Designing a minibinder against an archaeal S-adenosylmethionine decarboxylase proenzyme

The edge of a β-sheet poses a twofold chemical problem. Its backbone amides and carbonyls need hydrogen-bond partners in the proper register, while the side chains beside them, some oily and some charged, need neighbours of matching shape and polarity. Here that edge belongs to an archaeal S-adenosylmethionine decarboxylase proenzyme, and the partner is a 67-residue minibinder. All structures and binding outcomes below are computed rather than measured.

Target sequence: MMVPRGHHIIGEVFADPEVLDDLEFIREVLLEATGIAGLNVLDVKFHKFEPVGVSGIILISESHVAIHTWPEDGYAAIDIFTCGDVEKCWEAYRHIISRMNVKHHIEMEIKRGLIEDEK

Starting binder: GTISIRFTIDDPESEEEFLEKREEMYEYALRQLRAEGDPDNDFVISALEDLLAFNRRELAEARRRAS

A model of the two together, with the target as the first chain:
Amino acid sequence: MMVPRGHHIIGEVFADPEVLDDLEFIREVLLEATGIAGLNVLDVKFHKFEPVGVSGIILISESHVAIHTWPEDGYAAIDIFTCGDVEKCWEAYRHIISRMNVKHHIEMEIKRGLIEDEK
Amino acid sequence: GTISIRFTIDDPESEEEFLEKREEMYEYALRQLRAEGDPDNDFVISALEDLLAFNRRELAEARRRAS
């Protein structure tokens, strides 16, 4: 049976510019999402850009959750990679979408490194 | 209205395969938004057009390297 070594969720989301430029809110939402999904956070780094924009990454035991925003376009890129339970990452993603009041979202799930399951 | 679109790709074997799938996703999203005709979505349409154009440039380059 083939199983992936990792899962990659890449999302293109569209939301209000003021939400996408609010570093403290974005940090709160992403951390909240990891907590609700039961993900074990190892490290956190967020940065506010001039004139606008936020980048952030949360390192977790099996993966990461990352975001970069372009408030001038009402657009953000969300990137979640995991070697663990991808359903927890989808739970976190759905929470982020809801809390940021995302209007439109498109995403791709990529299964990486398919390998025979050892018995 | 609102669009919510999810695509899945299993272990793409090349950059070309990945980029072809992402192109399909962007084209599908644009068709849905354009069909709605809501001017409040003009900025989303513009952003997706830029993403699609970038994807097409990357795809053309990937195809050139594969030949």
């Amino acid at each position: 049976m083939m199983v992936p070594r990792g899962h990659h969720i890449i999302g293109e989301v569209f939301a209000d510019p003021e939400v996408l430029d609010d570093l403290e809110f974005i940090r709160e939402v992403l951390l909240e999402a990891t907590g609700i999904a039961g993900l074990n956070v190892l490290d956190v780094k967020f940065h506010k850009f001039e004139p606008v924009g936020v980048s952030g990454i949360i390192l977790i035991s099996e993966s990461h959750v990352a975001i970069h925003t372009w408030p001038e376009d009402g657009y953000a890129a969300i990137d979640i990679f995991t070697c663990g339970d991808v359903e927890k990452c989808w739970e976190a993603y759905r929470h982020i979408i809801s809390r940021m009041n995302v209007k439109h979202h498109i995403e791709m799930e990529i299964k990486r490194g398919l390998i025979e399951d050892e018995k | 209205g609102t669009i919510s679109i999810r695509f899945t790709i299993d272990d793409p074997e090349s950059e070309e395969e990945f980029l072809e799938k992402r192109e399909e996703m962007y084209e599908y999203a644009l068709r849905q938004l354009r069909a709605e005709g809501d001017p409040d979505n003009d900025f989303v349409i513009s952003a997706l057009e830029d993403l699609l154009a970038f994807n097409r440039r990357e795809l053309a380059e990937a195809r050139r390297r594969a030949s």

In the starting model, the binder's strand, residues 3 to 10, pairs with the target strand running from K103 to R112. The binder's first helix lies over target I106, M108 and I110, and its second covers target F14 and Y75. Each round makes one or more substitutions in the reference, the best design so far, and compares the result with it.

Round 1. The substitution L30I, in the first helix, leaves the binder with about the same predicted affinity. Neither leucine nor isoleucine makes a lasting contact with the target, so exchanging these isomers probably changes little at the interface. The reference keeps L30.

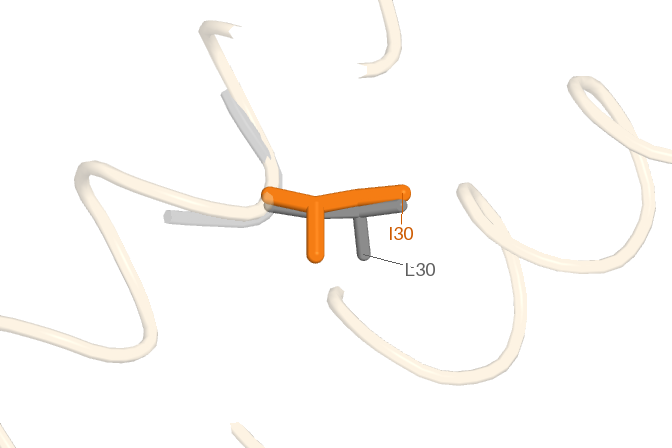
L30I, with the old side chain gray and the new one orange; target residues, blue in close-ups, are too distant to appear here. These views use one predicted model apiece and draw its polar contacts as dashes; the text counts only contacts that most of the models share.

Round 2. The prediction places L33E, also in the first helix, below the reference. L33 only grazes target H104, and the variant has no reliably modelled position on the target. So marginal a contact explains little, although a carboxylate might disturb the binder's own packing. L33 stays.

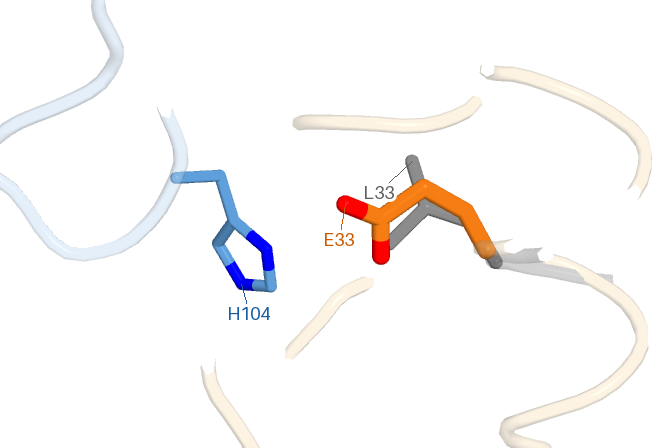
L33E beside target H104.

Round 3. A29Q, in the first helix, looks like a step backward in predicted binding. The alanine methyl group rests against target I106, whereas the glutamine variant cannot be placed with confidence. A longer, polar side chain plausibly fits poorly against this hydrocarbon surface, and A29 is retained.

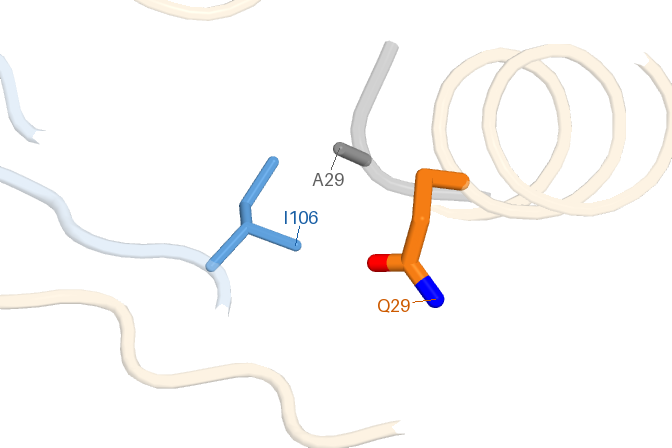
A29Q beside target I106.

Round 4. For the strand substitutions I3F, I9K and D10E together, predicted affinity falls sharply. In the reference, I3 lies against target H104, I9 against target M108 and I110, and D10 forms a salt bridge with target K111. The variant yields no dependable complex. Putting a charge into the nonpolar contact at position 9 is a likely cost, but the three effects cannot be separated. None of the changes is kept.

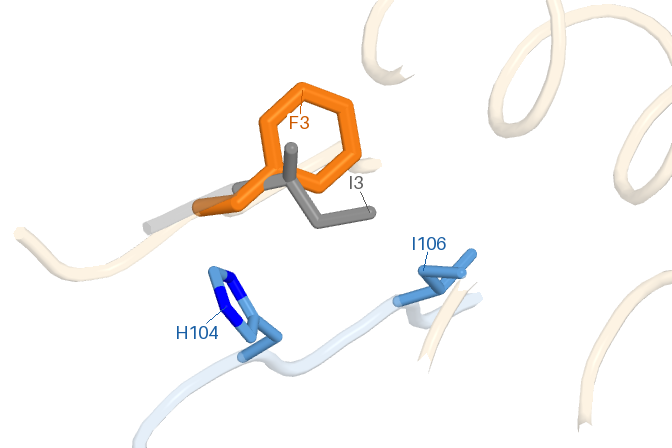
I3F with target H104 and I106.

Round 5. With M25F in the first helix, the binder is expected to underperform the reference. M25 lies across target I106 and M108, while the variant's binding geometry is uncertain. Both side chains are hydrophobic, which suggests that flexible methionine fits a space that a rigid ring does not. M25 remains.

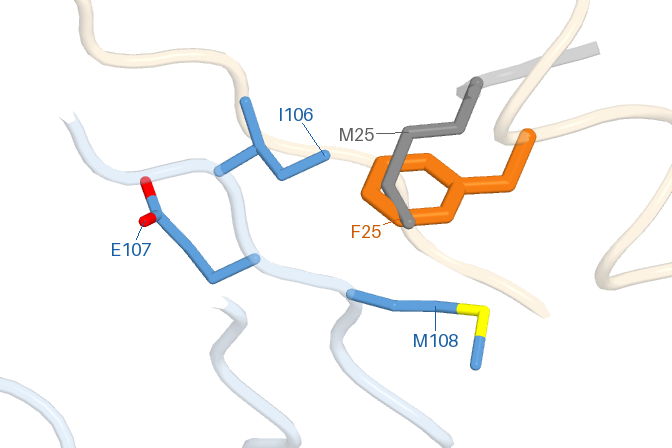
M25F with target I106, E107 and M108.

Round 6. T2P, in the loop before the strand, makes the design a stronger binder in the model. Threonine hydrogen-bonds to the backbone of target K103, and proline instead nestles against that residue. Because its ring restricts backbone rotation, proline may steady the entry to the strand enough to repay the lost bond. This variant becomes the reference.

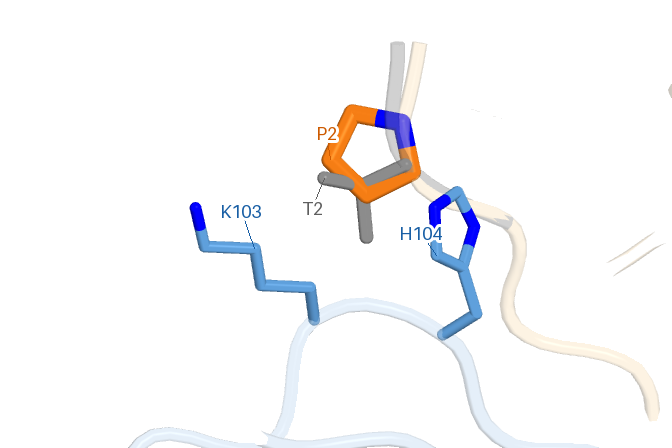
T2P with target K103 and H104.

Round 7. The calculation ranks the combination of I5Y, F7M and D11E above the reference. Strand positions 5 and 7 keep their backbone bonds to target H105, E107 and E109, and Y5 still touches target I106. In the following loop, E11 preserves bonds to target K111 and G113 but trades contacts with target L114 for packing and a salt bridge with target R112. Elsewhere, binder T8 shifts from target K111 to E109 and binder Y26 gains packing against target E12, while binder P12 and K21 lose contact with target I110 and M108, respectively. Glutamate's longer reach toward arginine is an attractive explanation, but no substitution is tested alone. All three are carried forward.

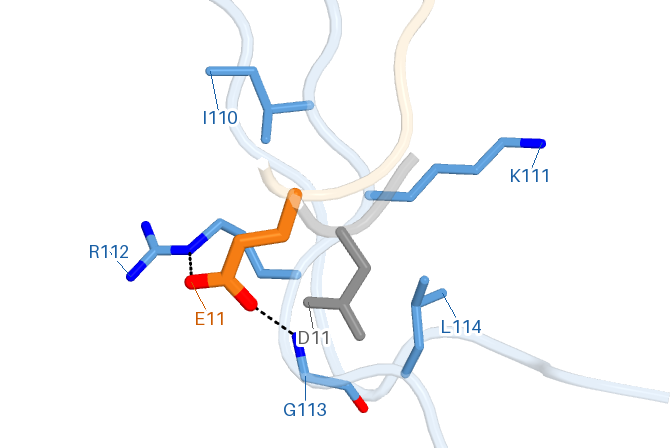
D11E with the target segment from I110 to L114, including R112.

Round 8. Taken together, I9S, D10N and E11D look like a large setback for predicted binding. At the end of the reference strand, I9 covers target M108 and I110, D10 now touches target L114, and E11 pairs with target R112. No trustworthy arrangement emerges for the variant. Serine offers little nonpolar surface and aspartate may fall short of the arginine, though the blame cannot be apportioned. The reference is unchanged.

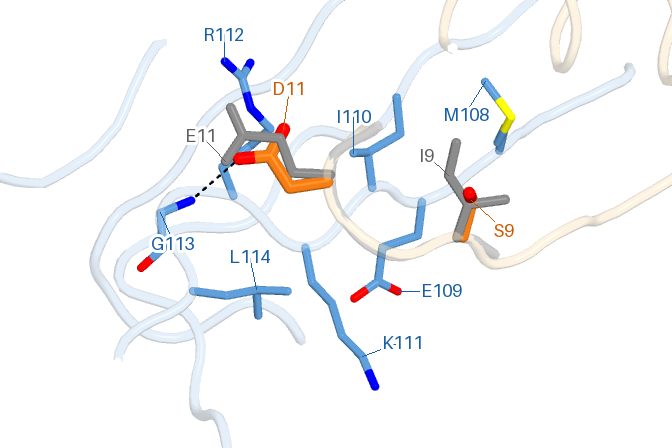
E11D and I9S with the target segment from M108 to L114.

Round 9. For A47L, in the second helix, computed affinity goes down. Alanine touches target F14, and leucine extends to target D73 and Y75 as well, but binder L51 loses its contact with Y75. The larger side chain seems to gain its contacts at a neighbour's expense, and it is not adopted.

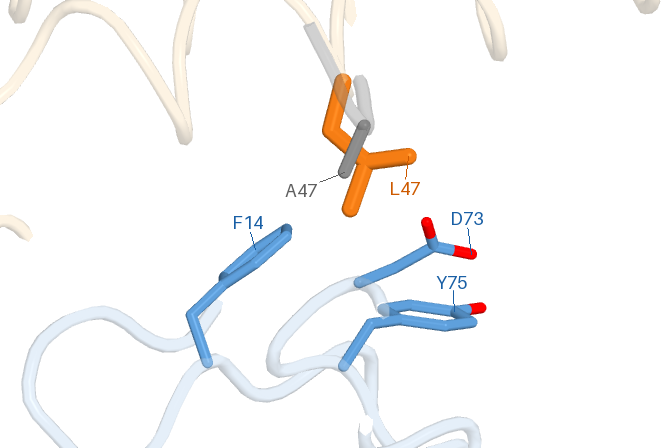
A47L with target F14, D73 and Y75.

Round 10. With I3L at the start of the strand, the design is predicted to outbind the reference. Leucine preserves the backbone bonds to target H104 and H105 and the packing against H104, and it also reaches target I106. Binder Y5 loses contact with I106, while binder M7 gains one with target M108. Moving the side-chain branch one carbon outward apparently improves the nonpolar fit. L3 joins the reference.

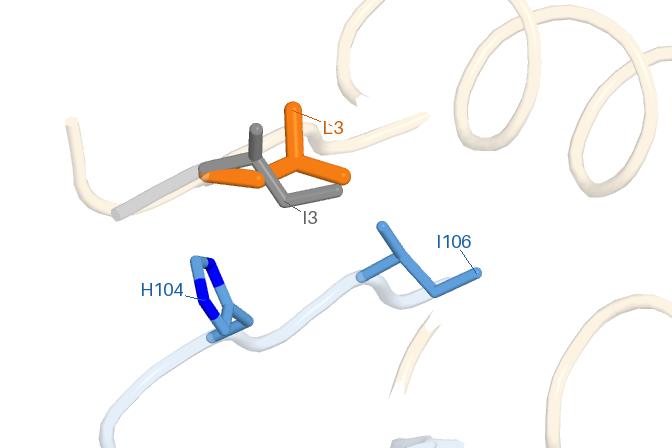
I3L with target H104 and I106.

Round 11. Y5F, D10G and L33D together leave a binder predicted to be much weaker. In the reference, Y5 pairs through its backbone with target H105 and E107, D10 touches target L114, and L33 brushes target H104. The variant's placement is unresolved. Glycine could loosen the strand, and aspartate echoes the unfavorable acid of round 2, but loss of the tyrosine hydroxyl may also contribute. All three are discarded.

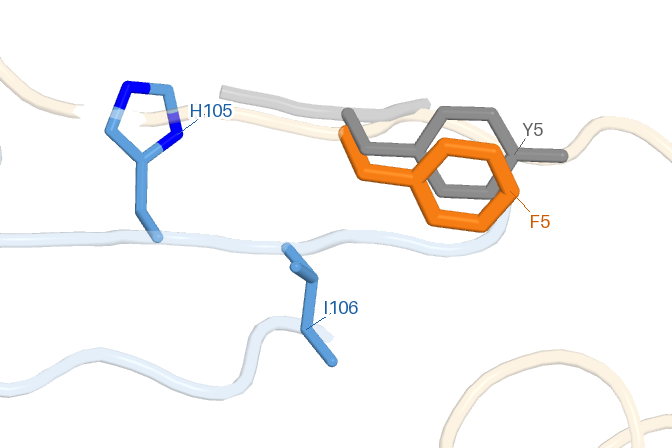
Y5F with target H105 and I106.

Round 12. Modelling puts Y5F, E11H and M25H, made together, far below the reference, with no convincing bound structure. The set removes the hydroxyl of Y5, the carboxylate that pairs with target R112, and the methionine spanning target I106 to M108. Histidine is probably a poor replacement in either of the last two roles. Y5F is again accompanied by other changes, so its own effect is unknown. The reference stands.

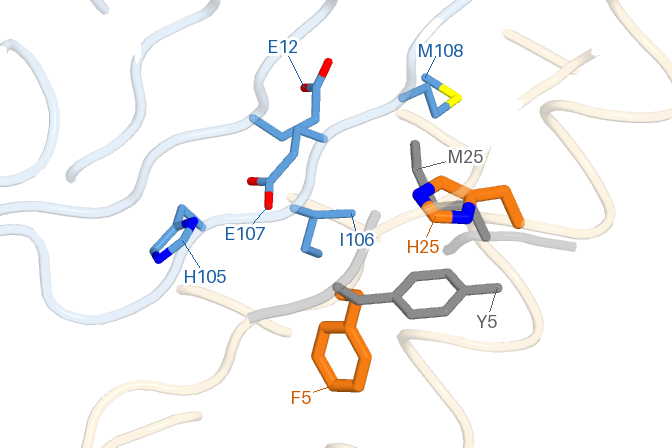
M25H and Y5F with target E12 and H105 to M108.

Round 13. The strand substitution M7K looks like a major loss of predicted affinity. Like methionine, lysine makes backbone bonds to target E107 and E109 and touches target M108, and binder Y5 even regains target I106. These contacts do not explain the result. One possibility is the cost of stripping water from a charged group in nonpolar surroundings. M7 is kept.

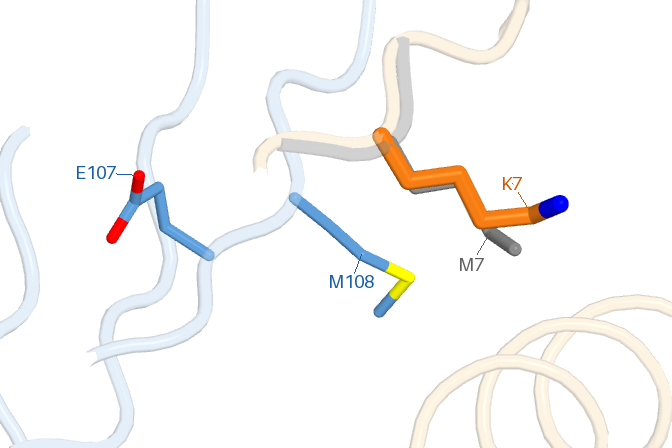
M7K with target E107 and M108.

Round 14. For L51V, in the second helix, expected affinity drops. Leucine leans on target Y75, whereas valine has no persistent target contact, and binder M7 also loses target M108. Valine is probably too short to reach the aromatic ring, and L51 stays.

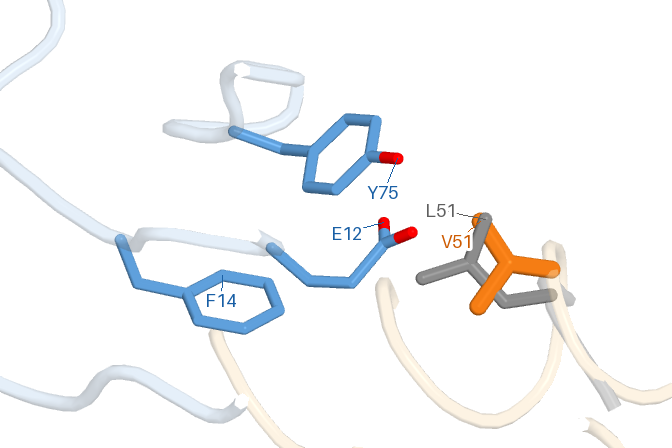
L51V with target E12, F14 and Y75.

Round 15. With S4M in the strand, the binder is predicted to fall far short of the reference. Serine touches and hydrogen-bonds to target H105. Methionine contacts target F14, H104, H105 and I106 and takes over the backbone bond to H105 from binder Y5. Binder L3 loses target I106, while binder R6 gains a salt bridge to target E107 and escapes the like charge of target R94. The transferred backbone bond suggests a disturbed strand register, which the new contacts apparently cannot offset. S4 is retained.

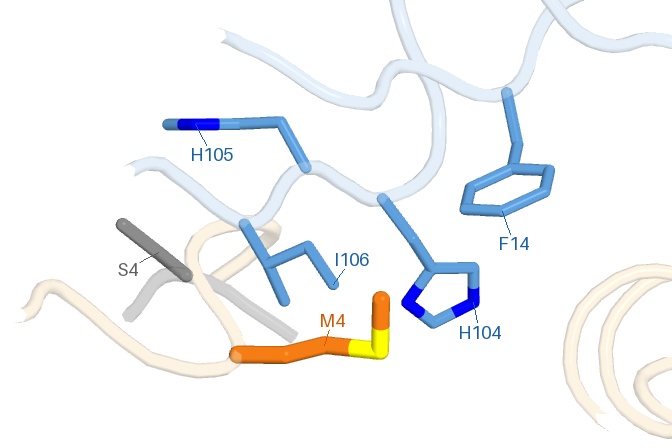
S4M with target F14, H104, H105 and I106.

Round 16. A47V, in the second helix, gives a binder predicted to be stronger. Valine keeps alanine's contact with target F14 and adds target D73 and Y75, as leucine does in round 9, but here binder L51 stays against Y75. The site seems to reward a modest increase in bulk, although the two rounds also differ at binder position 3. V47 is carried forward.

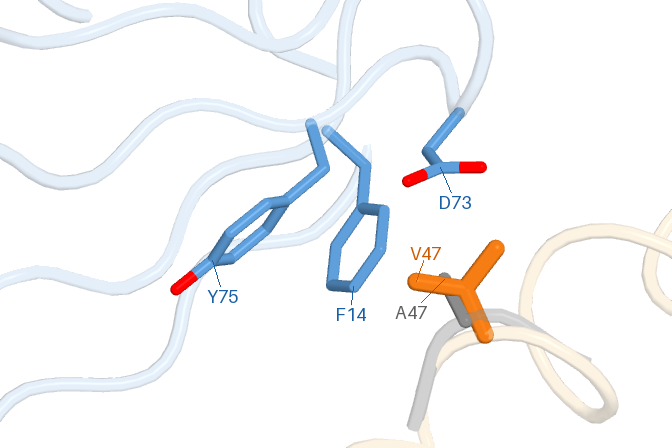
A47V with target F14, D73 and Y75.

The best design overall carries T2P, I3L, I5Y, F7M, D11E and A47V. Its interface is modelled with confidence, and it is predicted to bind far better than the starting design.

Final binder: GPLSYRMTIDEPESEEEFLEKREEMYEYALRQLRAEGDPDNDFVISVLEDLLAFNRRELAEARRRAS

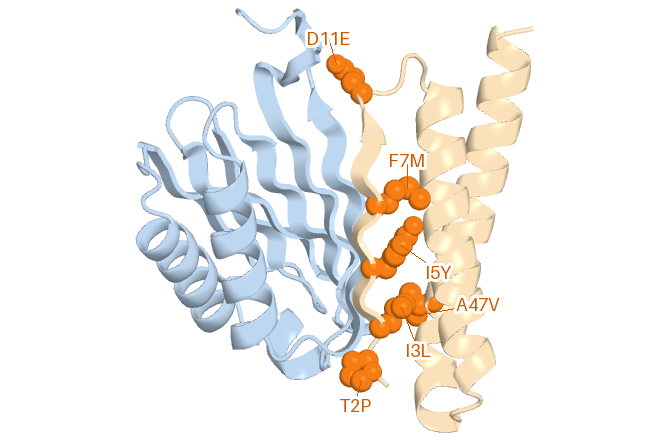
The final complex, with the target pale blue, the binder pale orange and the side chains that differ from the start as orange spheres.

The predictions favor a binder whose positions 3, 5, 7, 9 and 11 hold a regular backbone pairing with target H105 through K111. Proline at 2 and a small polar serine at 4 suit the start of this strand. Nonpolar side chains at 3, 7 and 9 cover target I106, M108 and I110, and glutamate at 11 reaches target R112, although Y5, M7 and E11 show their advantage over the starting residues only as a group.

On the helices, the models prefer flexible methionine at 25, small alanine at 29, compact valine at 47 and a leucine at 51 long enough to reach target Y75. Binder F18, Y26, V44 and L48 also line the interface but are untested. The changes to avoid are lysine at 7, an acid at 33, probably polar residues at 9, and added bulk at 4, 25 or 29. Against this target, extra contacts appear to help when they leave the strand register and the main nonpolar packing intact.